# Nanobody substitutions against a DUF427 protein

The target was a DUF427 domain-containing protein from Aurantimonadaceae.

Target sequence: MSDERTAQIRERITIEPAPRTVTATFEGATLARSGKALLLKERGHDPVFYLPKEDVEMALMTPTDRHTTCPWKGEARYWSIRDGEKTADNAVWAYDTPHDGVGEIAGHVAFDRRFVEVAETD

Starting nanobody, numbered sequentially along the chain: EVQLVESGGGLVQPGGSLRLSCTASGMDFSRAEMGWYRQAPGNQRELAATIYILGRTVYADSVKGRFTISRDKNTVYLQMNSLKPEDTAVYYCHLLTLDEHGGFLSYWGQGTQVTVSS

Every structure and binding outcome described here came from computation, and none was measured experimentally.

## 1. Leu54Phe

Leu54, in the nanobody's CDR2, rested against the target's Phe26, Glu27 and Phe115. Replacing it with phenylalanine was predicted to impair binding severely. The mutant could not be placed reliably on the target, so its contacts are unknown, but a rigid ring may have been too large for the space.

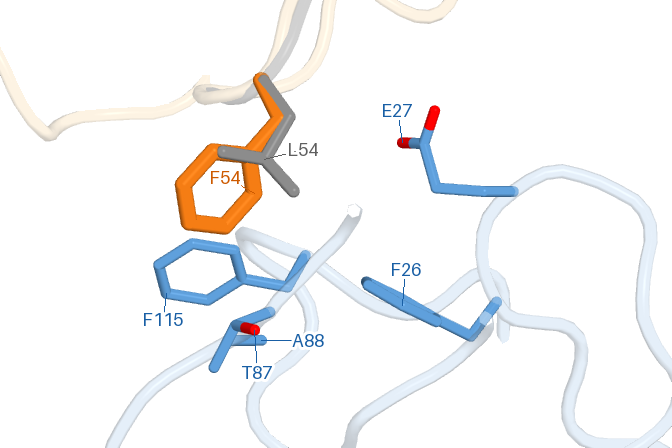
Leu54Phe overlaid on the earlier pose near target Phe26, Glu27 and Phe115, with the old side chain gray, the new one orange and target residues blue. In every panel, a dashed line is a polar contact in that particular model; the description keeps to bonds found in a majority of the models.

## 2. Leu96Gln

In CDR3, Leu96 lay against the target's Arg113. The glutamine mutant underperformed the starting design by a wide margin in silico, and its binding geometry was uncertain. An arginine has a hydrocarbon stem beneath its charged tip, which leucine may have covered better than a polar amide could.

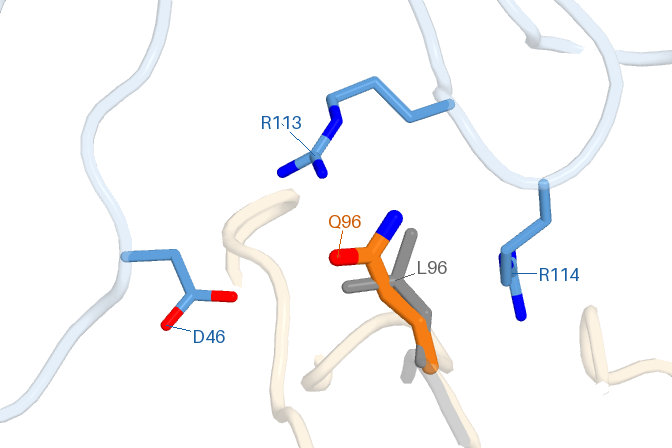
Leu96Gln overlaid on the earlier pose near target Asp46, Arg113 and Arg114.

## 3. Ile53Leu

Ile53 of CDR2 formed a backbone-to-backbone hydrogen bond with the target's Arg114 and touched both Arg114 and Phe115. Leucine here was predicted to improve binding, and this mutant became the running best. The contacts were unchanged and did not explain the gain, though moving the side-chain branch away from the backbone may have eased the fit.

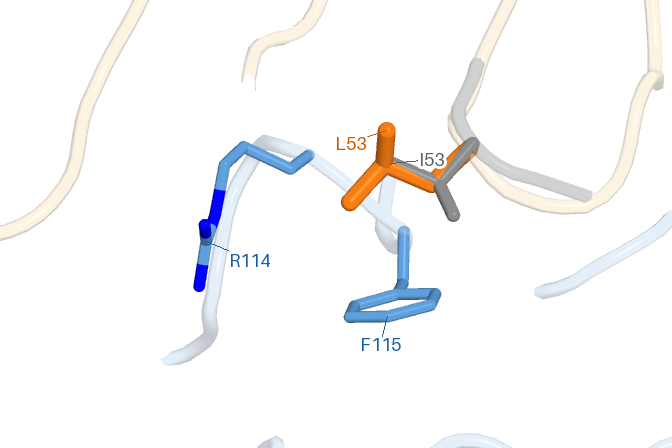
Ile53Leu beside target Arg114 and Phe115.

## 4. Leu96Asp

This substitution put a negative charge in place of Leu96, the nanobody residue lying against the target's Arg113. Predicted binding fell far below that of the running best. No dependable arrangement of the complex emerged, suggesting that an opposite charge could not replace the nonpolar contact.

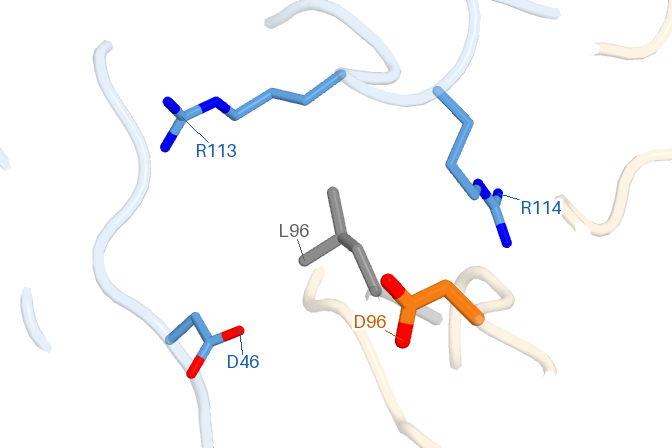
Leu96Asp near target Asp46, Arg113 and Arg114.

## 5. Leu98Ile

Leu98 in CDR3 touched the target's Trp93, Asp112 and Arg114. Its isomer isoleucine underperformed in silico. Ile98 kept Trp93 and Arg114 but lost Asp112. Elsewhere, nanobody Arg31 parted from target Phe115, Glu100 lost a backbone hydrogen bond to target Thr68, and Phe104 no longer nestled against target Asp46. The altered branching may have shifted the fit in this background.

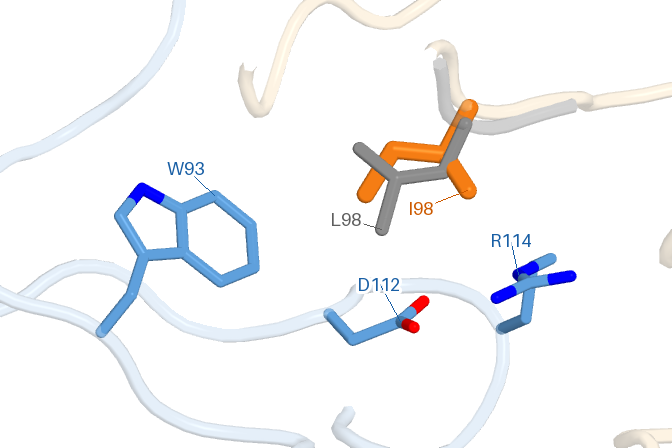
Leu98Ile among target Trp93, Asp112 and Arg114.

## 6. Gly102Leu

Gly102 in CDR3 only grazed the target's Val48, Trp93 and Tyr95. With leucine there, the mutant greatly outperformed the running best in silico and replaced it.

Leu102 settled against the target's Tyr78, Trp93 and Tyr95, probably filling an aromatic hollow that glycine had left empty. That apparently outweighed the loss of Leu98's contact with target Asp112 and of the backbone hydrogen bonds from Glu100 to target Thr68 and His101 to target Tyr95.

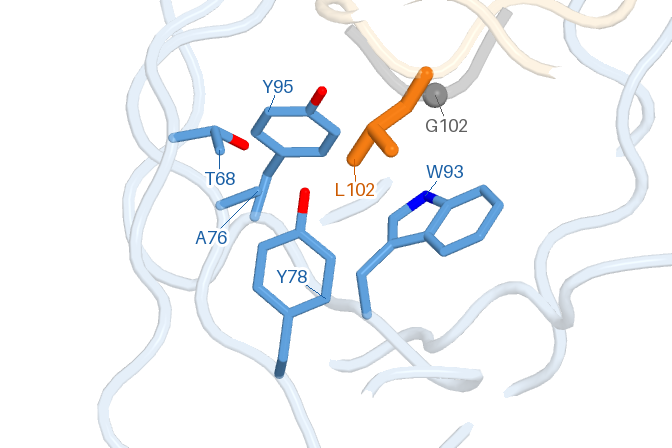
Gly102Leu with target Tyr78, Trp93 and Tyr95.

## 7. Ser106Thr

Ser106 in CDR3 hydrogen-bonded to the target's Asp46. Threonine, which keeps the hydroxyl and adds a methyl group, was predicted to impair binding sharply. The model gave no trustworthy placement, so crowding by the methyl is only a possible explanation.

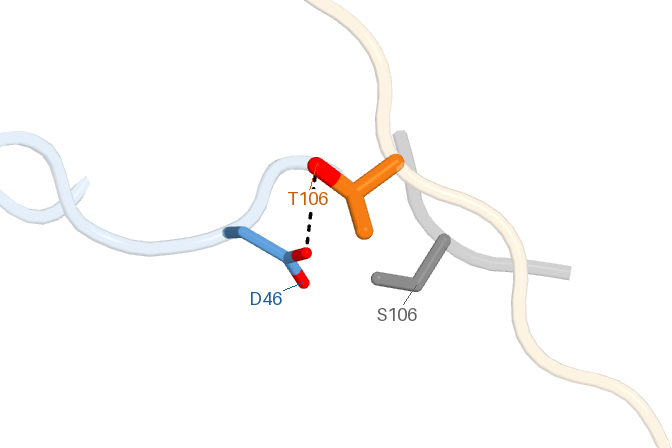
Ser106Thr beside target Asp46.

## 8. Glu33Met

Glu33 of CDR1 leaned on the target's Arg114. Methionine was predicted to improve binding and joined Leu53 and Leu102 in the running best. Met33 touched the same arginine. Glutamate had formed no salt bridge there, so a flexible, uncharged chain may have offered similar contact without the cost of partly burying a charge.

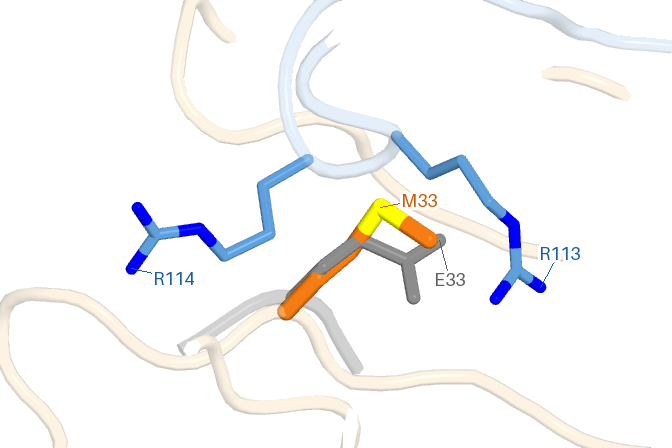
Glu33Met beside target Arg113 and Arg114.

## 9. Leu96Tyr

Here tyrosine replaced Leu96, the nanobody's contact with target Arg113. The mutant underperformed badly in silico.

Tyr96 hydrogen-bonded to Arg113 and touched both it and Arg114, while Leu102 gained a backbone hydrogen bond to target His45. However, Leu98 lost the target's Trp93 and Arg114, and Asp99 lost its bond to His45. The ring seemed to displace its CDR3 neighbours. Together with glutamine and aspartate, it suggested that this position needs a nonpolar side chain of moderate size.

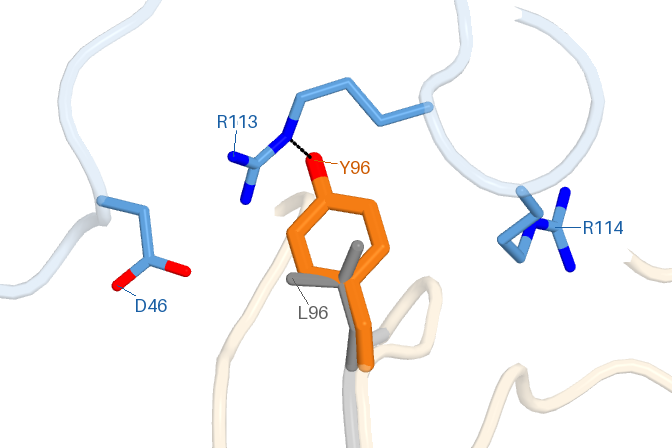
Leu96Tyr near target Asp46, Arg113 and Arg114.

## 10. Leu102Ile

The nanobody's Leu102 sat among target Tyr78, Trp93 and Tyr95. Switching to isoleucine was predicted to impair binding greatly. Ile102 kept Trp93 and Tyr95 but missed Tyr78, and neighbouring His101 lost its hydrogen bond to the target's Thr69 backbone and its contacts with Cys70 and Pro71. Branching next to the backbone probably shortened the reach and disturbed the loop.

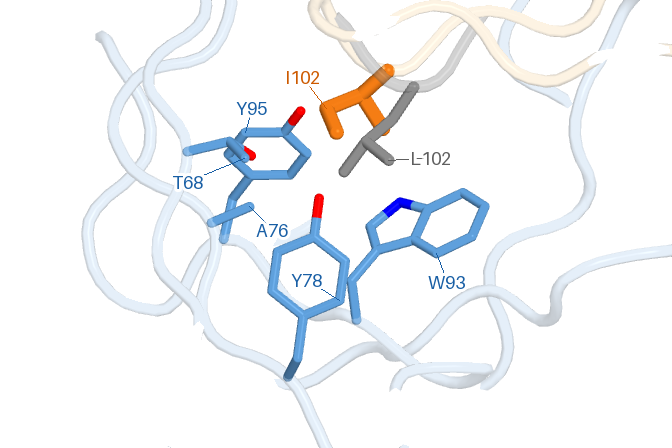
Leu102Ile with target Tyr78, Trp93 and Tyr95.

## 11. Leu102Gln

Glutamine was next to replace Leu102 against the target's Tyr78, Trp93 and Tyr95. Predicted binding was essentially unchanged, and leucine stayed. Gln102 touched Tyr78 and Trp93 and hydrogen-bonded to target Thr68, Tyr78 and Tyr95. The hollow evidently offered polar partners too, which may have compensated for the smaller nonpolar surface.

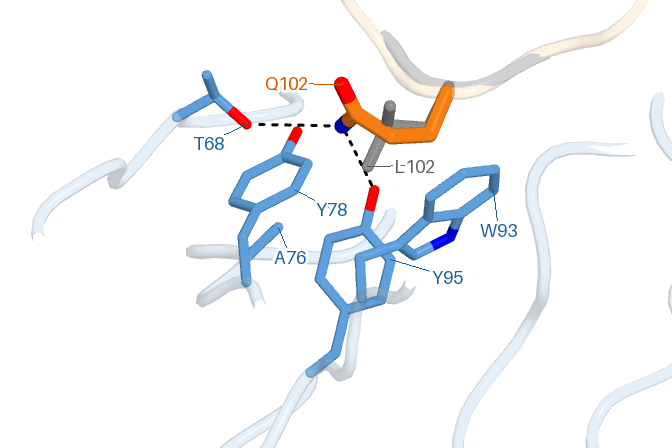
Leu102Gln with target Thr68, Tyr78, Trp93 and Tyr95.

## 12. Asp99Asn

Asp99 in CDR3 hydrogen-bonded to the target's His45. Its neutral counterpart, asparagine, performed about equally in silico and was not carried forward. The bond to His45 survived, implying that the negative charge mattered little.

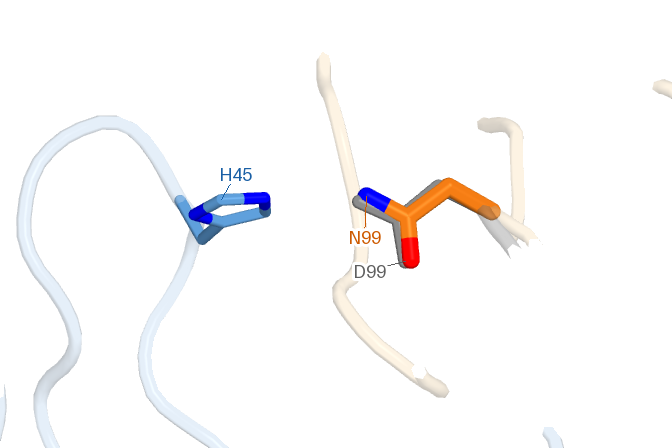
Asp99Asn beside target His45.

## 13. Leu105Ile

Leu105, also in CDR3, rested on the target's His45. Isoleucine made no appreciable difference to predicted binding, so the running best kept leucine. Ile105 touched His45 as well, and this loop contact appeared indifferent to where the side chain branched.

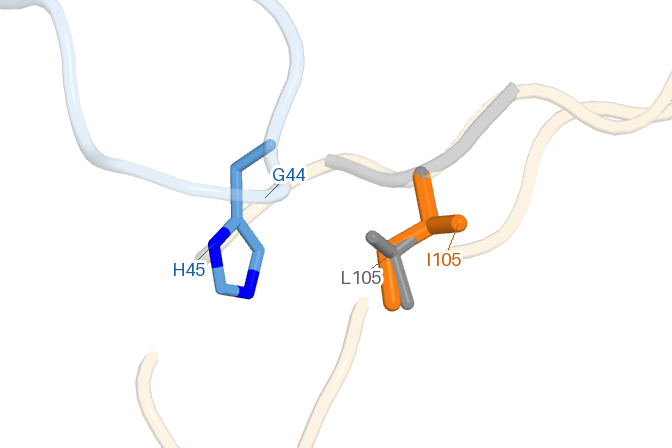
Leu105Ile beside target Gly44 and His45.

## 14. Met33Trp

The nanobody's Met33, lying along target Arg114, was exchanged for tryptophan. A large loss of binding was predicted. Trp33 still touched Arg114, so the contacts did not account for the drop. The rigid indole may have fitted poorly where the slimmer glutamate and methionine could bend.

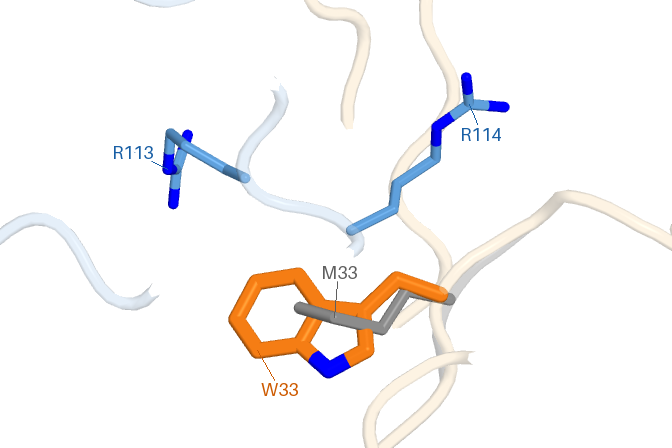
Met33Trp beside target Arg113 and Arg114.

## 15. His101Tyr

His101 in CDR3 touched the target's Cys70 and Pro71, hydrogen-bonded to the Thr69 backbone, and used its own backbone to bond with Lys73. The tyrosine mutant roughly matched the running best in silico and was not adopted. Tyr101 lost the Thr69 bond but kept the rest, suggesting that a ring against Cys70 and Pro71 could suffice.

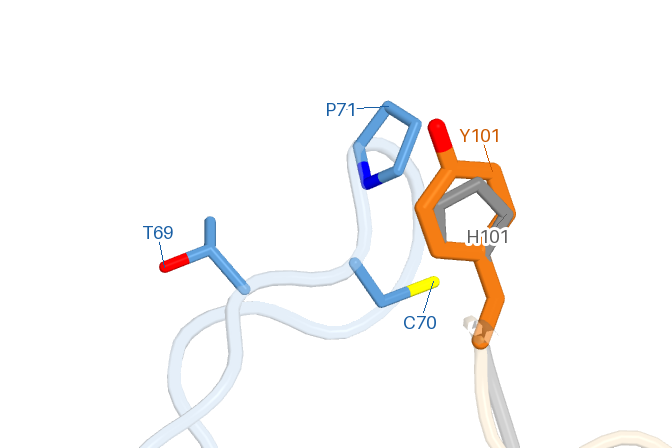
His101Tyr with target Thr69, Cys70 and Pro71.

## 16. Leu98Asp

Aspartate replaced the nanobody's Leu98, which by then touched target Trp93 and Arg114. This mutant fell well short of the running best in silico. Asp98 stayed against Arg114 and formed a salt bridge with it, but left Trp93, while His101 lost the target's Thr69, Cys70 and Pro71. The ion pair apparently could not repay the lost nonpolar contact and the disturbed loop.

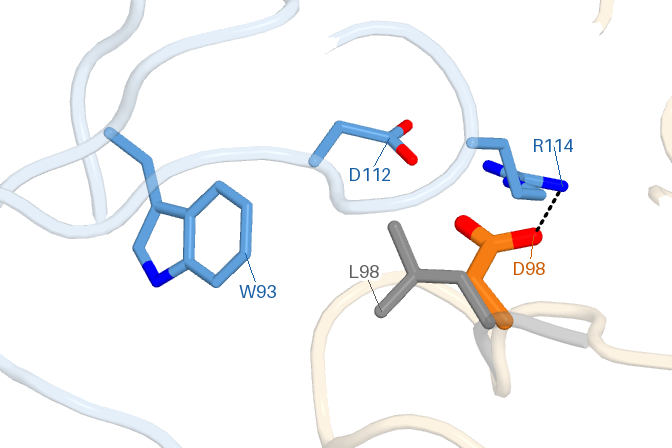
Leu98Asp among target Trp93, Asp112 and Arg114.

## 17. Leu98Ile

Isoleucine was tried again at Leu98, which touched target Trp93 and Arg114 in a nanobody now carrying Leu102 and Met33. Predicted binding held about level, and leucine was retained. Ile98 kept both partners. The Asp112 contact that it had cost in mutant 5 was already gone, which may partly explain why the same substitution fared differently in this background.

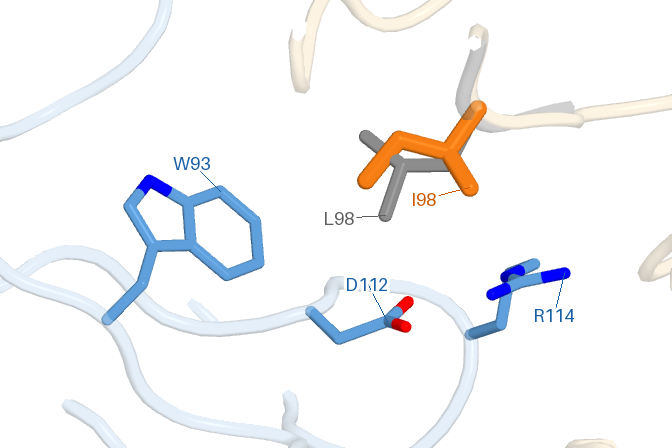
Leu98Ile in the later background, among target Trp93, Asp112 and Arg114.

## 18. Ser106Asn

Asparagine took the place of Ser106, the nanobody's hydrogen-bond partner for target Asp46. The substitution was predicted to impair binding heavily.

Asn106 still bonded to Asp46, Glu100 gained contact with target Thr68, and Leu102 gained a backbone hydrogen bond to target His45. But Leu98 lost target Arg114, while Asp99 and His101 lost their bonds to target His45 and Thr69, respectively. As with threonine, a side chain larger than serine may have been hard to accommodate.

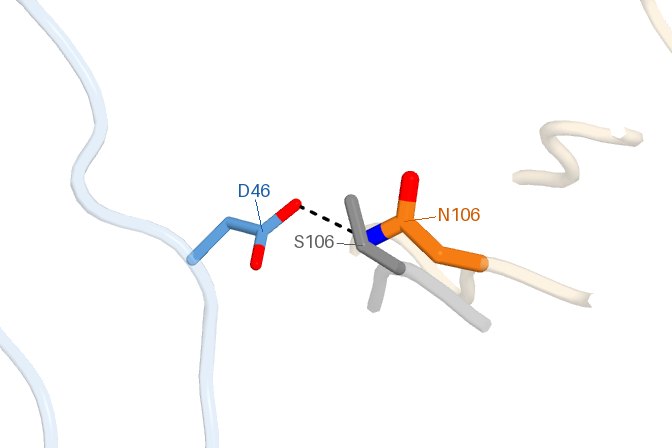
Ser106Asn beside target Asp46.

## 19. Leu102Trp

Tryptophan was substituted for Leu102, the nanobody residue set against target Tyr78, Trp93 and Tyr95. In silico, the mutant underperformed by a large margin. Trp102 touched only the target's Thr68, and His101 came away from target Thr69, Cys70 and Pro71. The indole was probably too big for the hollow and pulled the loop tip out of place.

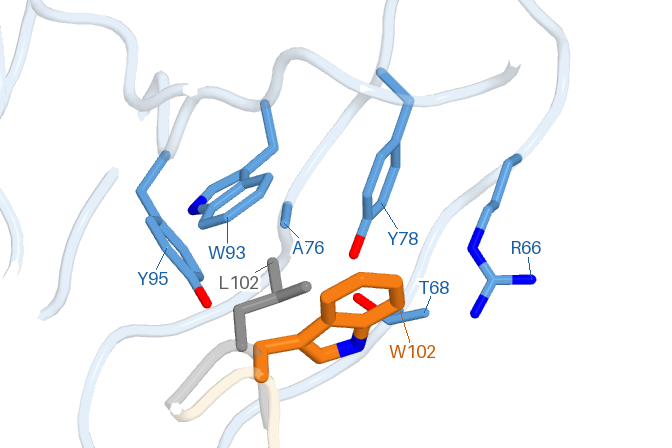
Leu102Trp with target Thr68, Tyr78, Trp93 and Tyr95.

## The overall best design

The best design was mutant 8, which combined Ile53Leu, Gly102Leu and Glu33Met. It far outperformed the starting nanobody in silico, and its interface was modelled with confidence.

Final sequence: EVQLVESGGGLVQPGGSLRLSCTASGMDFSRAMMGWYRQAPGNQRELAATIYLLGRTVYADSVKGRFTISRDKNTVYLQMNSLKPEDTAVYYCHLLTLDEHLGFLSYWGQGTQVTVSS

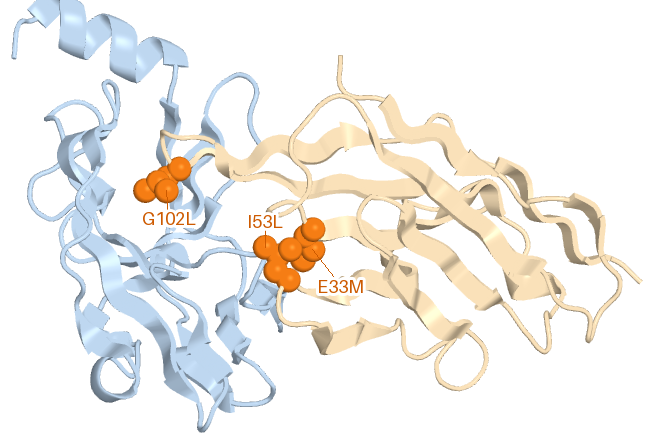
The final complex, with the target pale blue, the nanobody pale orange and the side chains that differ from the start shown as orange spheres.

## What this target wants from a binder

The predictions favor filling the target's Tyr78, Trp93 and Tyr95 hollow from nanobody position 102. Leucine or glutamine suited it, whereas glycine, isoleucine and tryptophan did much worse. Next door, position 101 accepted either a histidine or a tyrosine ring against target Cys70 and Pro71.

Around the target's Arg113, Arg114 and Phe115, the predictions favor moderately sized nonpolar side chains: methionine at nanobody position 33 and leucine at 53, 54, 96 and 98. Isoleucine at 98 was tolerated only in the later background.

At the target's His45 and Asp46, they favor a small serine at position 106, with more freedom at 99 (aspartate or asparagine) and 105 (leucine or isoleucine). Nanobody Arg31, Tyr52, Arg56 and Phe104 also contributed contacts, with Phe104 spanning target Asp46, Val48, Trp93, Asp112 and Arg113, but their requirements were never tested.

The predictions weigh against large rings at 33, 54, 96 and 102, against enlarging Ser106, and against placing aspartate at 96 or 98 simply because arginines are nearby. A new hydrogen bond or salt bridge did not improve predicted binding when the rest of CDR3 lost contacts in exchange.